The target was a DUF4440 domain-containing protein from Methanobacteriaceae.

Target sequence: MTKVEVINKKALKESEEEVLERFKEFQMAMIEKDSVRLDEIMSENYTLTHMSGKTQTKQEYIDEIMDGTLNYYKSTINNPQITILDGNKAILKADVTLDAKVYGMKGTWTLHSTQSMEKIDNKWYMSKWDN

Starting nanobody, numbered sequentially along the chain: QLQLQESGPGLVKPSETLSLTCTVSGGSISSGFFAWSWIRQPPGKGLEWIGHIFSNGYTDYNPSLENRVTISVDTSKNQFSLKLSSVTAADTAVYYCARYPYIGGFTDDNDYRGQGTLVTVSS

Backbone model:
Amino acid sequence: MTKVEVINKKALKESEEEVLERFKEFQMAMIEKDSVRLDEIMSENYTLTHMSGKTQTKQEYIDEIMDGTLNYYKSTINNPQITILDGNKAILKADVTLDAKVYGMKGTWTLHSTQSMEKIDNKWYMSKWDN
Amino acid sequence: QLQLQESGPGLVKPSETLSLTCTVSGGSISSGFFAWSWIRQPPGKGLEWIGHIFSNGYTDYNPSLENRVTISVDTSKNQFSLKLSSVTAADTAVYYCARYPYIGGFTDDNDYRGQGTLVTVSS
């Protein structure tokens, strides 16, 4: 049962491994539609603004998963690269391949993904992406 | 190579309908799983998302505009279009068509956007 896979992973430092593990937990929660876990992992002020100007809030994302607009079945995280800033901020970059059904269209998407995270009370959280 | 090109009148009178077409070349609208989008940038302001359509006809619109916006797709012509009704001077902007994957919670550096077309709303 390999719903979330990591491939082409290079040796990572301890803090980088923590960030990657948290990202895998997020991926698993979105696949399993675990709204409680998603709410825990995503920071309170999480938003994503696309290049189009469309903004997606934490609650909008969770709602779309729970109402069946967004359905994820498998994630493959390829070549994850983590940059730690000041010990408490991180940027994770990876090519993420998702098996999904989105807006009634089923298929496979590969994204060049960038995810910001911050460490609060010794735990990493999905943080606001500003760009 | 994928290219998106906006076309339509550059001048629209107040209270009329703004109508634009995006012609896609170098790729097919019915191929892949992308949001085919309209965005605009009023003079001196940031980008505003208008809405998007998927190849199966599913749409999503900016709530602030949704009662005036219709986006449609014609896969046989490899085009998608925007109609914005009851325009005012506030709708003067550079309008762009764009393509991006929309699977929630992710960005992609491979977003595609046309060159943009200025639409002026004026008497």

All structures and outcomes were computed predictions, not laboratory measurements.

## Variant 1

The binder received tyrosine in place of His52 in CDR2 and valine in place of Asp111 in CDR3. The original residues touched target Lys54 and Met51, respectively. Predicted binding weakened relative to the parent sequence, which was kept. The tyrosine hydrogen-bonded to Lys54 and the valine still touched Met51, but binder Phe33 lost its backbone hydrogen bond to target Trp109. Neither mutation could be blamed individually.

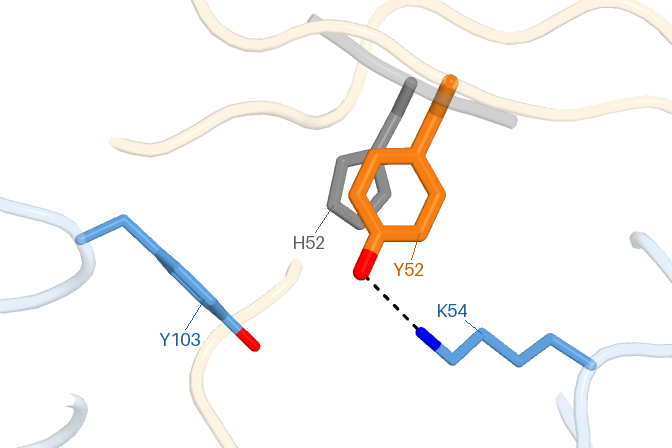
Tyrosine (orange) in place of His52 (gray), with target Lys54 and Tyr103 (blue). In every panel, a dashed line is a polar contact in that particular model; the discussion ignores those that don't recur across predictions.

## Variant 2

Glycine in place of Asp111 removed the side chain that lay against target Met51. With this mutation, predicted affinity rose, and the variant became the parent sequence. The glycine made no stable target contact, so the gain may have reflected greater loop freedom or removal of a charge beside the nonpolar methionine.

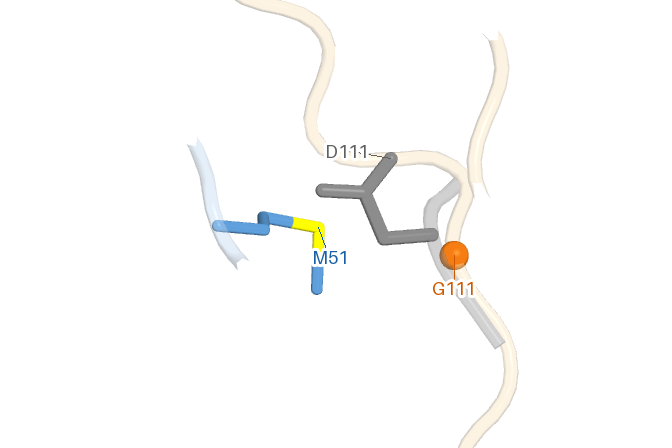
Glycine in place of Asp111, with target Met51.

## Variant 3

Threonine in place of Phe34 changed a CDR1 residue with no persistent target contact. Following this mutation, the binder was predicted to bind more weakly, and phenylalanine was retained. Threonine made no lasting contact either, leaving the result unexplained by the interface. The ring may have supported the binder's own loops.

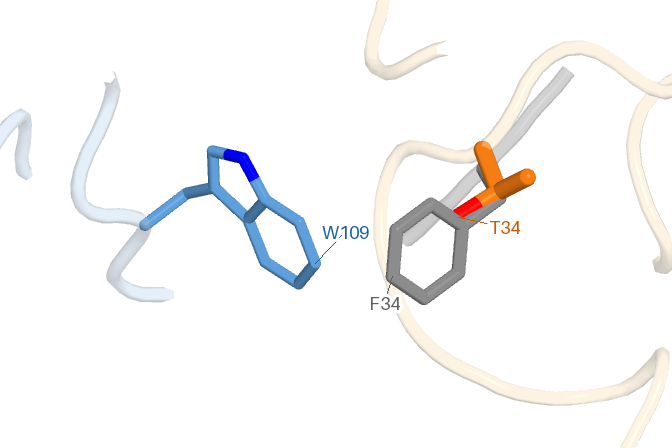
Threonine in place of Phe34, with target Trp109.

## Variant 4

Isoleucine in place of Phe33 removed a CDR1 ring that rested on target Val102, Met105 and Trp109. In this binder, the mutation left modelled binding about the same and was not adopted. Isoleucine kept only the packing and backbone hydrogen bond with Trp109, suggesting that the ring's wider reach was dispensable.

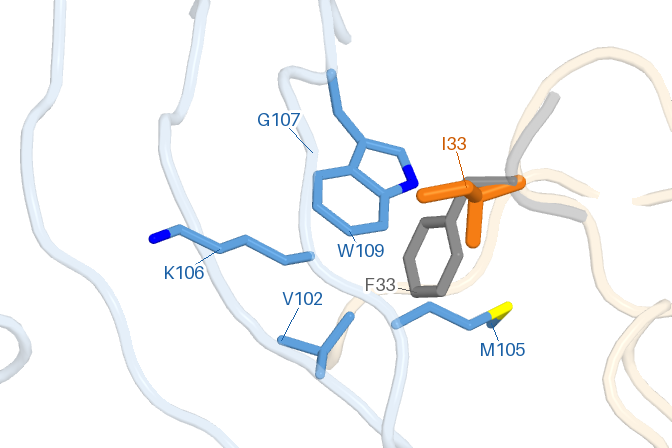
Isoleucine in place of Phe33, with target Val102, Met105 and Trp109.

## Variant 5

CDR3 received alanine in place of Tyr100 and leucine in place of Asp108. The tyrosine had touched target Ser52, while the aspartate had touched target Leu111 and hydrogen-bonded to the His112 backbone. Predicted binding worsened sharply, and both mutations were discarded. Alanine contacted target Met51, and leucine lay against Leu111 and His112 without the hydrogen bond, which its side chain cannot form. Binder Gly104 also lost its backbone bond to target Tyr72. Either the missing ring or the missing polar group could have been responsible.

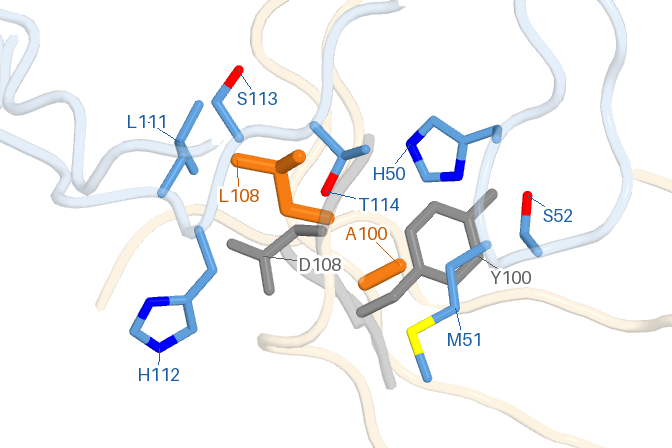
Alanine in place of Tyr100 and leucine in place of Asp108, with target Met51, Ser52, Leu111 and His112.

## Variant 6

The next mutation was tryptophan in place of Asp60, a CDR2 residue that formed a salt bridge with target Lys54. It greatly hurt predicted binding and was rejected. The indole lay against target Lys54 and Tyr103, but this added packing apparently could not replace the charge pair.

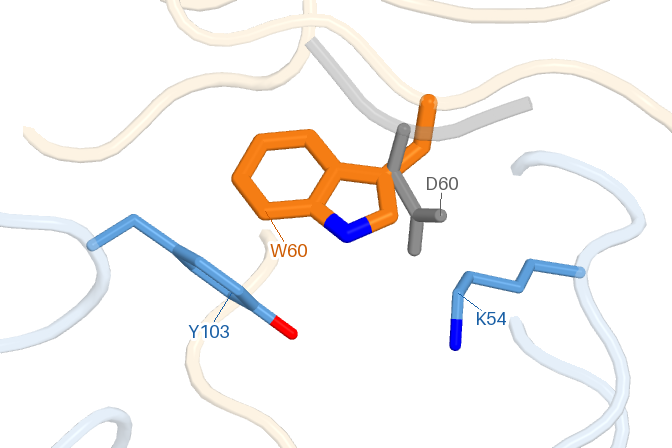
Tryptophan in place of Asp60, with target Lys54 and Tyr103.

## Variant 7

Arginine in place of Ile103 altered a CDR3 residue nestled among target Leu98, Val102, Trp109 and Leu111, with its backbone hydrogen-bonded to target Tyr72. Computed binding was far weaker than for the parent sequence, which was retained. Arginine kept only the Leu111 contact, probably because a long, charged side chain was poorly suited to this hydrophobic patch.

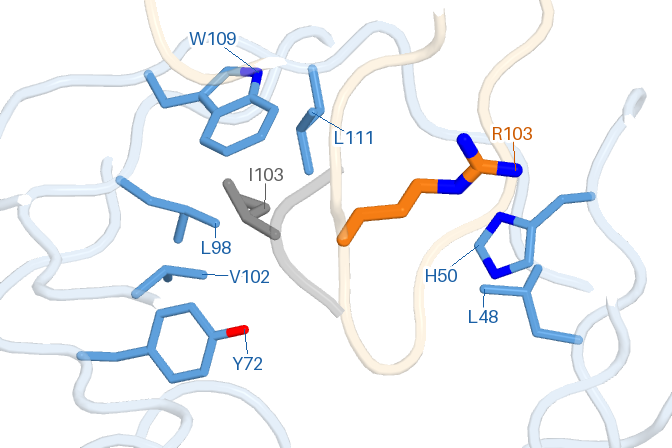
Arginine in place of Ile103, with target Tyr72, Leu98, Val102, Trp109 and Leu111.

## Variant 8

This variant carried glutamate in place of Tyr102 and tyrosine in place of Phe106, both in CDR3. Tyr102 had contacted target His50, Lys54 and Tyr103, and Phe106 had contacted target Gln27, Met30, Leu98 and Leu111. With these mutations, predicted affinity fell steeply, and neither was kept. Glutamate hydrogen-bonded to His50 but lost the other partners, while the new tyrosine touched target Met30, Leu98 and Ser113. Lost aromatic packing and a hydroxyl in largely nonpolar surroundings were both plausible causes.

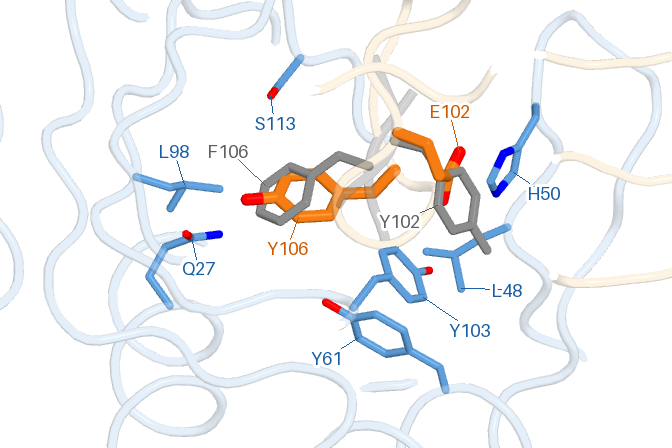
Glutamate in place of Tyr102 and tyrosine in place of Phe106, with target Gln27, His50, Leu98, Tyr103 and Ser113.

## Variant 9

Methionine in place of Gly104 added a side chain where the CDR3 backbone hydrogen-bonded to target Tyr72. Following this mutation, the binder was expected to bind much more weakly, and the parent sequence stood. Methionine reached target Phe26, but the Tyr72 bond disappeared. Binder Gly105 also lost its bond to target Gln56, and binder Phe106 lost contact with target Gln27 and Met30. The long side chain probably displaced the neighbouring loop residues.

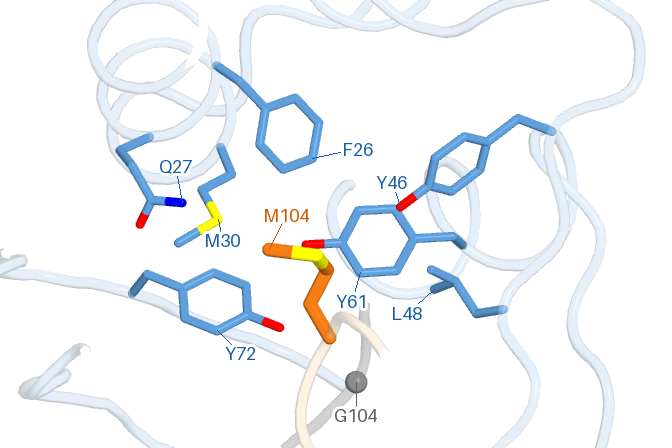
Methionine in place of Gly104, with target Phe26, Gln27, Met30 and Tyr72.

## Variant 10

Glycine in place of Asp60 removed the carboxylate paired with target Lys54. In this binder, the mutation reduced predicted binding and was dropped. Glycine had no stable target partner. Together with the tryptophan result, this suggested that the salt bridge itself mattered.

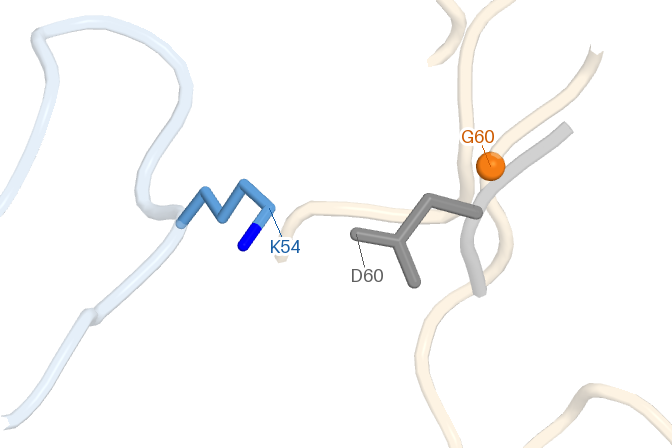
Glycine in place of Asp60, with target Lys54.

## Variant 11

Proline in place of Gly104 changed the residue whose backbone bonded to target Tyr72. The binding prediction improved, and this variant became the parent sequence. Proline preserved that bond and added packing against target Tyr61, Leu70, Val102 and Tyr103. Binder Ile103 exchanged its own Tyr72 hydrogen bond for a packing contact. Unlike methionine, the compact ring appeared to fit the available space, and it may also have stiffened the loop.

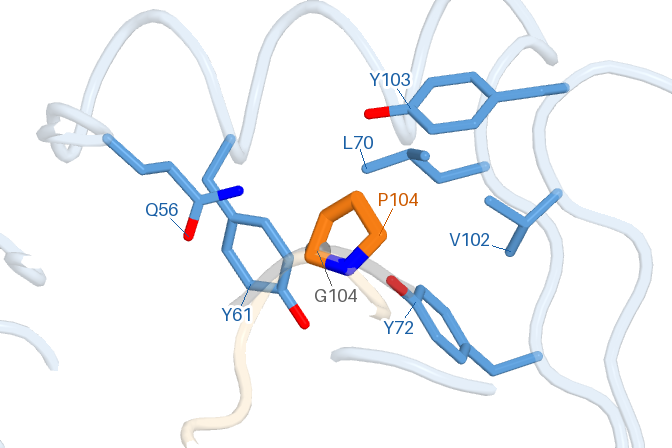
Proline in place of Gly104, with target Tyr61, Leu70, Tyr72, Val102 and Tyr103.

## Variant 12

The next pair was leucine in place of Phe33 and serine in place of Asp108. In the parent sequence, Phe33 touched target Met105 and Trp109, while Asp108 touched target Leu111 and His112 and hydrogen-bonded to the latter's backbone. The pair helped predicted binding, and both mutations were carried forward.

Leucine kept the ring's partners, added target Gly107 and Thr108, and restored the backbone bond to Trp109. Serine maintained the His112 bond without a charge. Binder Phe106 also reached target Phe23, and binder Thr107 gained a backbone bond to target Ser113. A closer fit along the target strand was a likely explanation, although the mutations' separate contributions were unresolved.

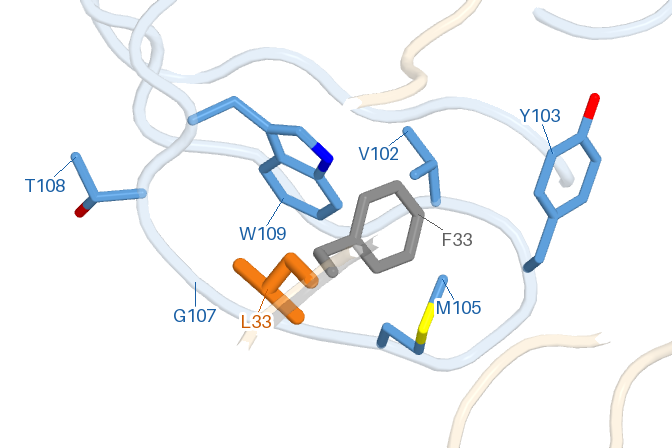
Leucine in place of Phe33, with target Met105, Gly107, Thr108 and Trp109.

## Variant 13

CDR3 received tyrosine in place of Phe106 and aspartate in place of Asn110. The phenylalanine had sat among target Phe23, Gln27, Met30, Val96, Leu98 and Leu111, and the asparagine against target His112. Modelled binding weakened relative to the parent sequence, which was kept. Tyrosine hydrogen-bonded to Gln27 but lost Phe23, aspartate still touched His112, and binder Thr107 lost its bond to target Ser113. A cost for burying the hydroxyl would fit both this result and variant 8, but neither tested the tyrosine alone.

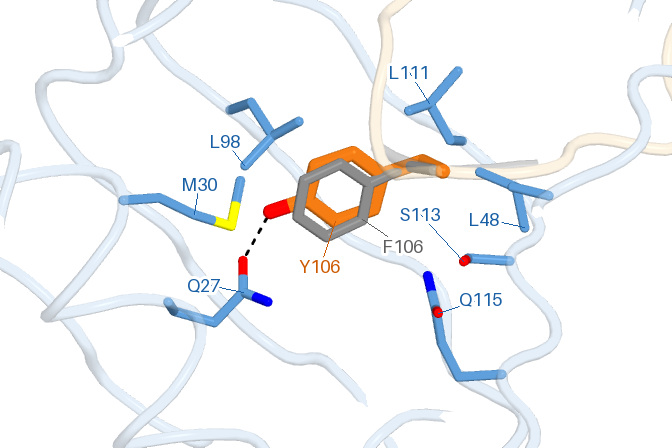
Tyrosine in place of Phe106, with target Gln27, Met30, Leu98 and Leu111.

## Variant 14

This variant combined threonine in place of Ile103 with glutamate in place of Gly111. The isoleucine had contacted target Tyr72, Leu98, Val102, Trp109 and Leu111, whereas the glycine only grazed target Met51. With these mutations, expected affinity dropped sharply, and both were rejected. The binder shifted on the target, threonine made only faint contacts, and glutamate hydrogen-bonded to the Met51 backbone. Lost hydrophobic packing would agree with variant 7, and a penalty for the restored acid with variant 2, so both may have contributed.

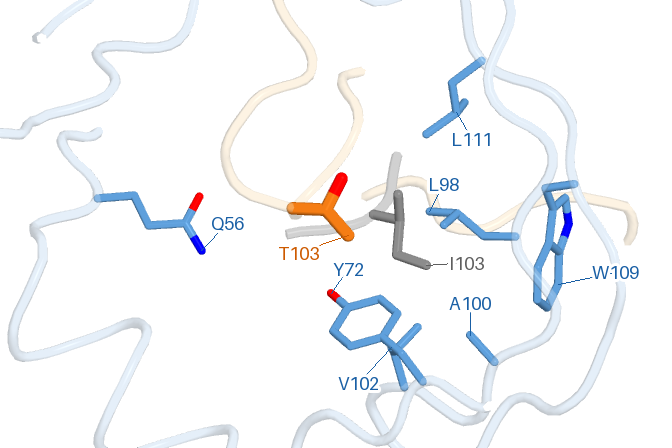
Threonine in place of Ile103, with target Tyr72, Leu98, Val102, Trp109 and Leu111.

## Variant 15

The binder received tryptophan in place of Tyr58 in CDR2 and serine in place of Thr107 in CDR3. The tyrosine had touched target Tyr103, while the threonine had touched target Leu48 and hydrogen-bonded to target Ser113 and Thr114. The mutations reduced predicted binding and were not adopted. Tryptophan still met Tyr103, and serine kept the hydrogen bonds but lost Leu48. Threonine's methyl group may have mattered, although a cost from the larger ring could not be excluded.

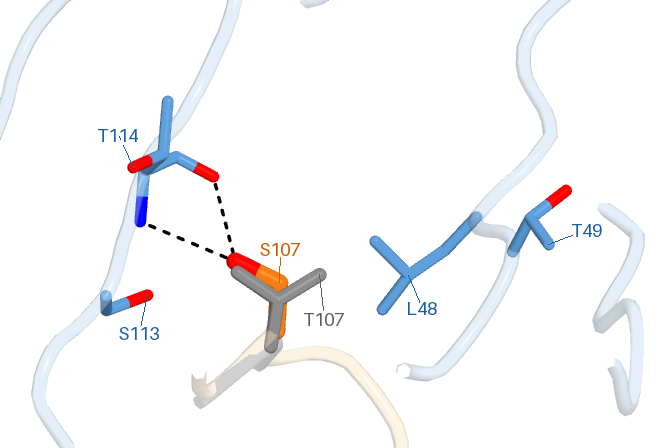
Serine in place of Thr107, with target Leu48, Ser113 and Thr114.

## Final design and target preferences

The best design came from variant 12, with leucine in place of Phe33, proline in place of Gly104, serine in place of Asp108 and glycine in place of Asp111. It was predicted to bind far better than the starting nanobody, and its interface was modelled with confidence.

Final sequence: QLQLQESGPGLVKPSETLSLTCTVSGGSISSGLFAWSWIRQPPGKGLEWIGHIFSNGYTDYNPSLENRVTISVDTSKNQFSLKLSSVTAADTAVYYCARYPYIPGFTSDNGYRGQGTLVTVSS

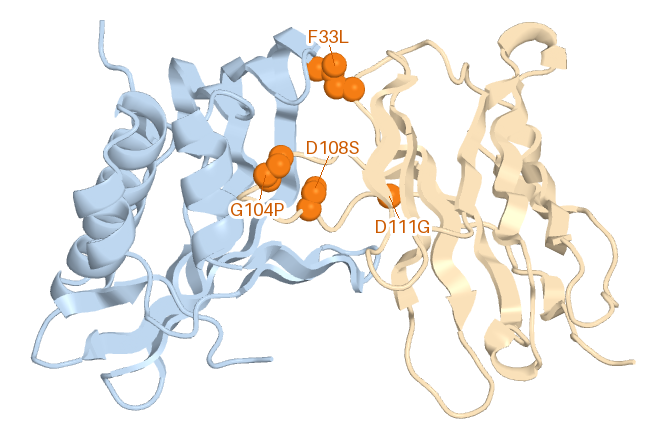
The final complex, with the target in pale blue, the binder in pale orange and the mutated side chains as orange spheres.

The predictions favored a hydrophobic CDR3 core. This comprised Ile103 against the target patch around Leu98 and Trp109, compact Pro104 beside target Tyr61 and Leu70, and Phe106 between the target's helix and strands. Around that core, they favored an acid at binder position 60 to pair with target Lys54, phenylalanine over threonine at 34, and glycine at 111. Support for binder Leu33 and a small hydrogen-bonding residue at 108 came only from paired mutations, as did support for retaining Tyr58, Tyr100, Tyr102, Phe106 and Thr107.

The predictions disfavored removing the salt bridge, placing arginine at binder position 103, or adding a long side chain at 104. Less directly, they also argued against a small polar residue at 103, a ring hydroxyl at 106 and a nonpolar side chain at 108.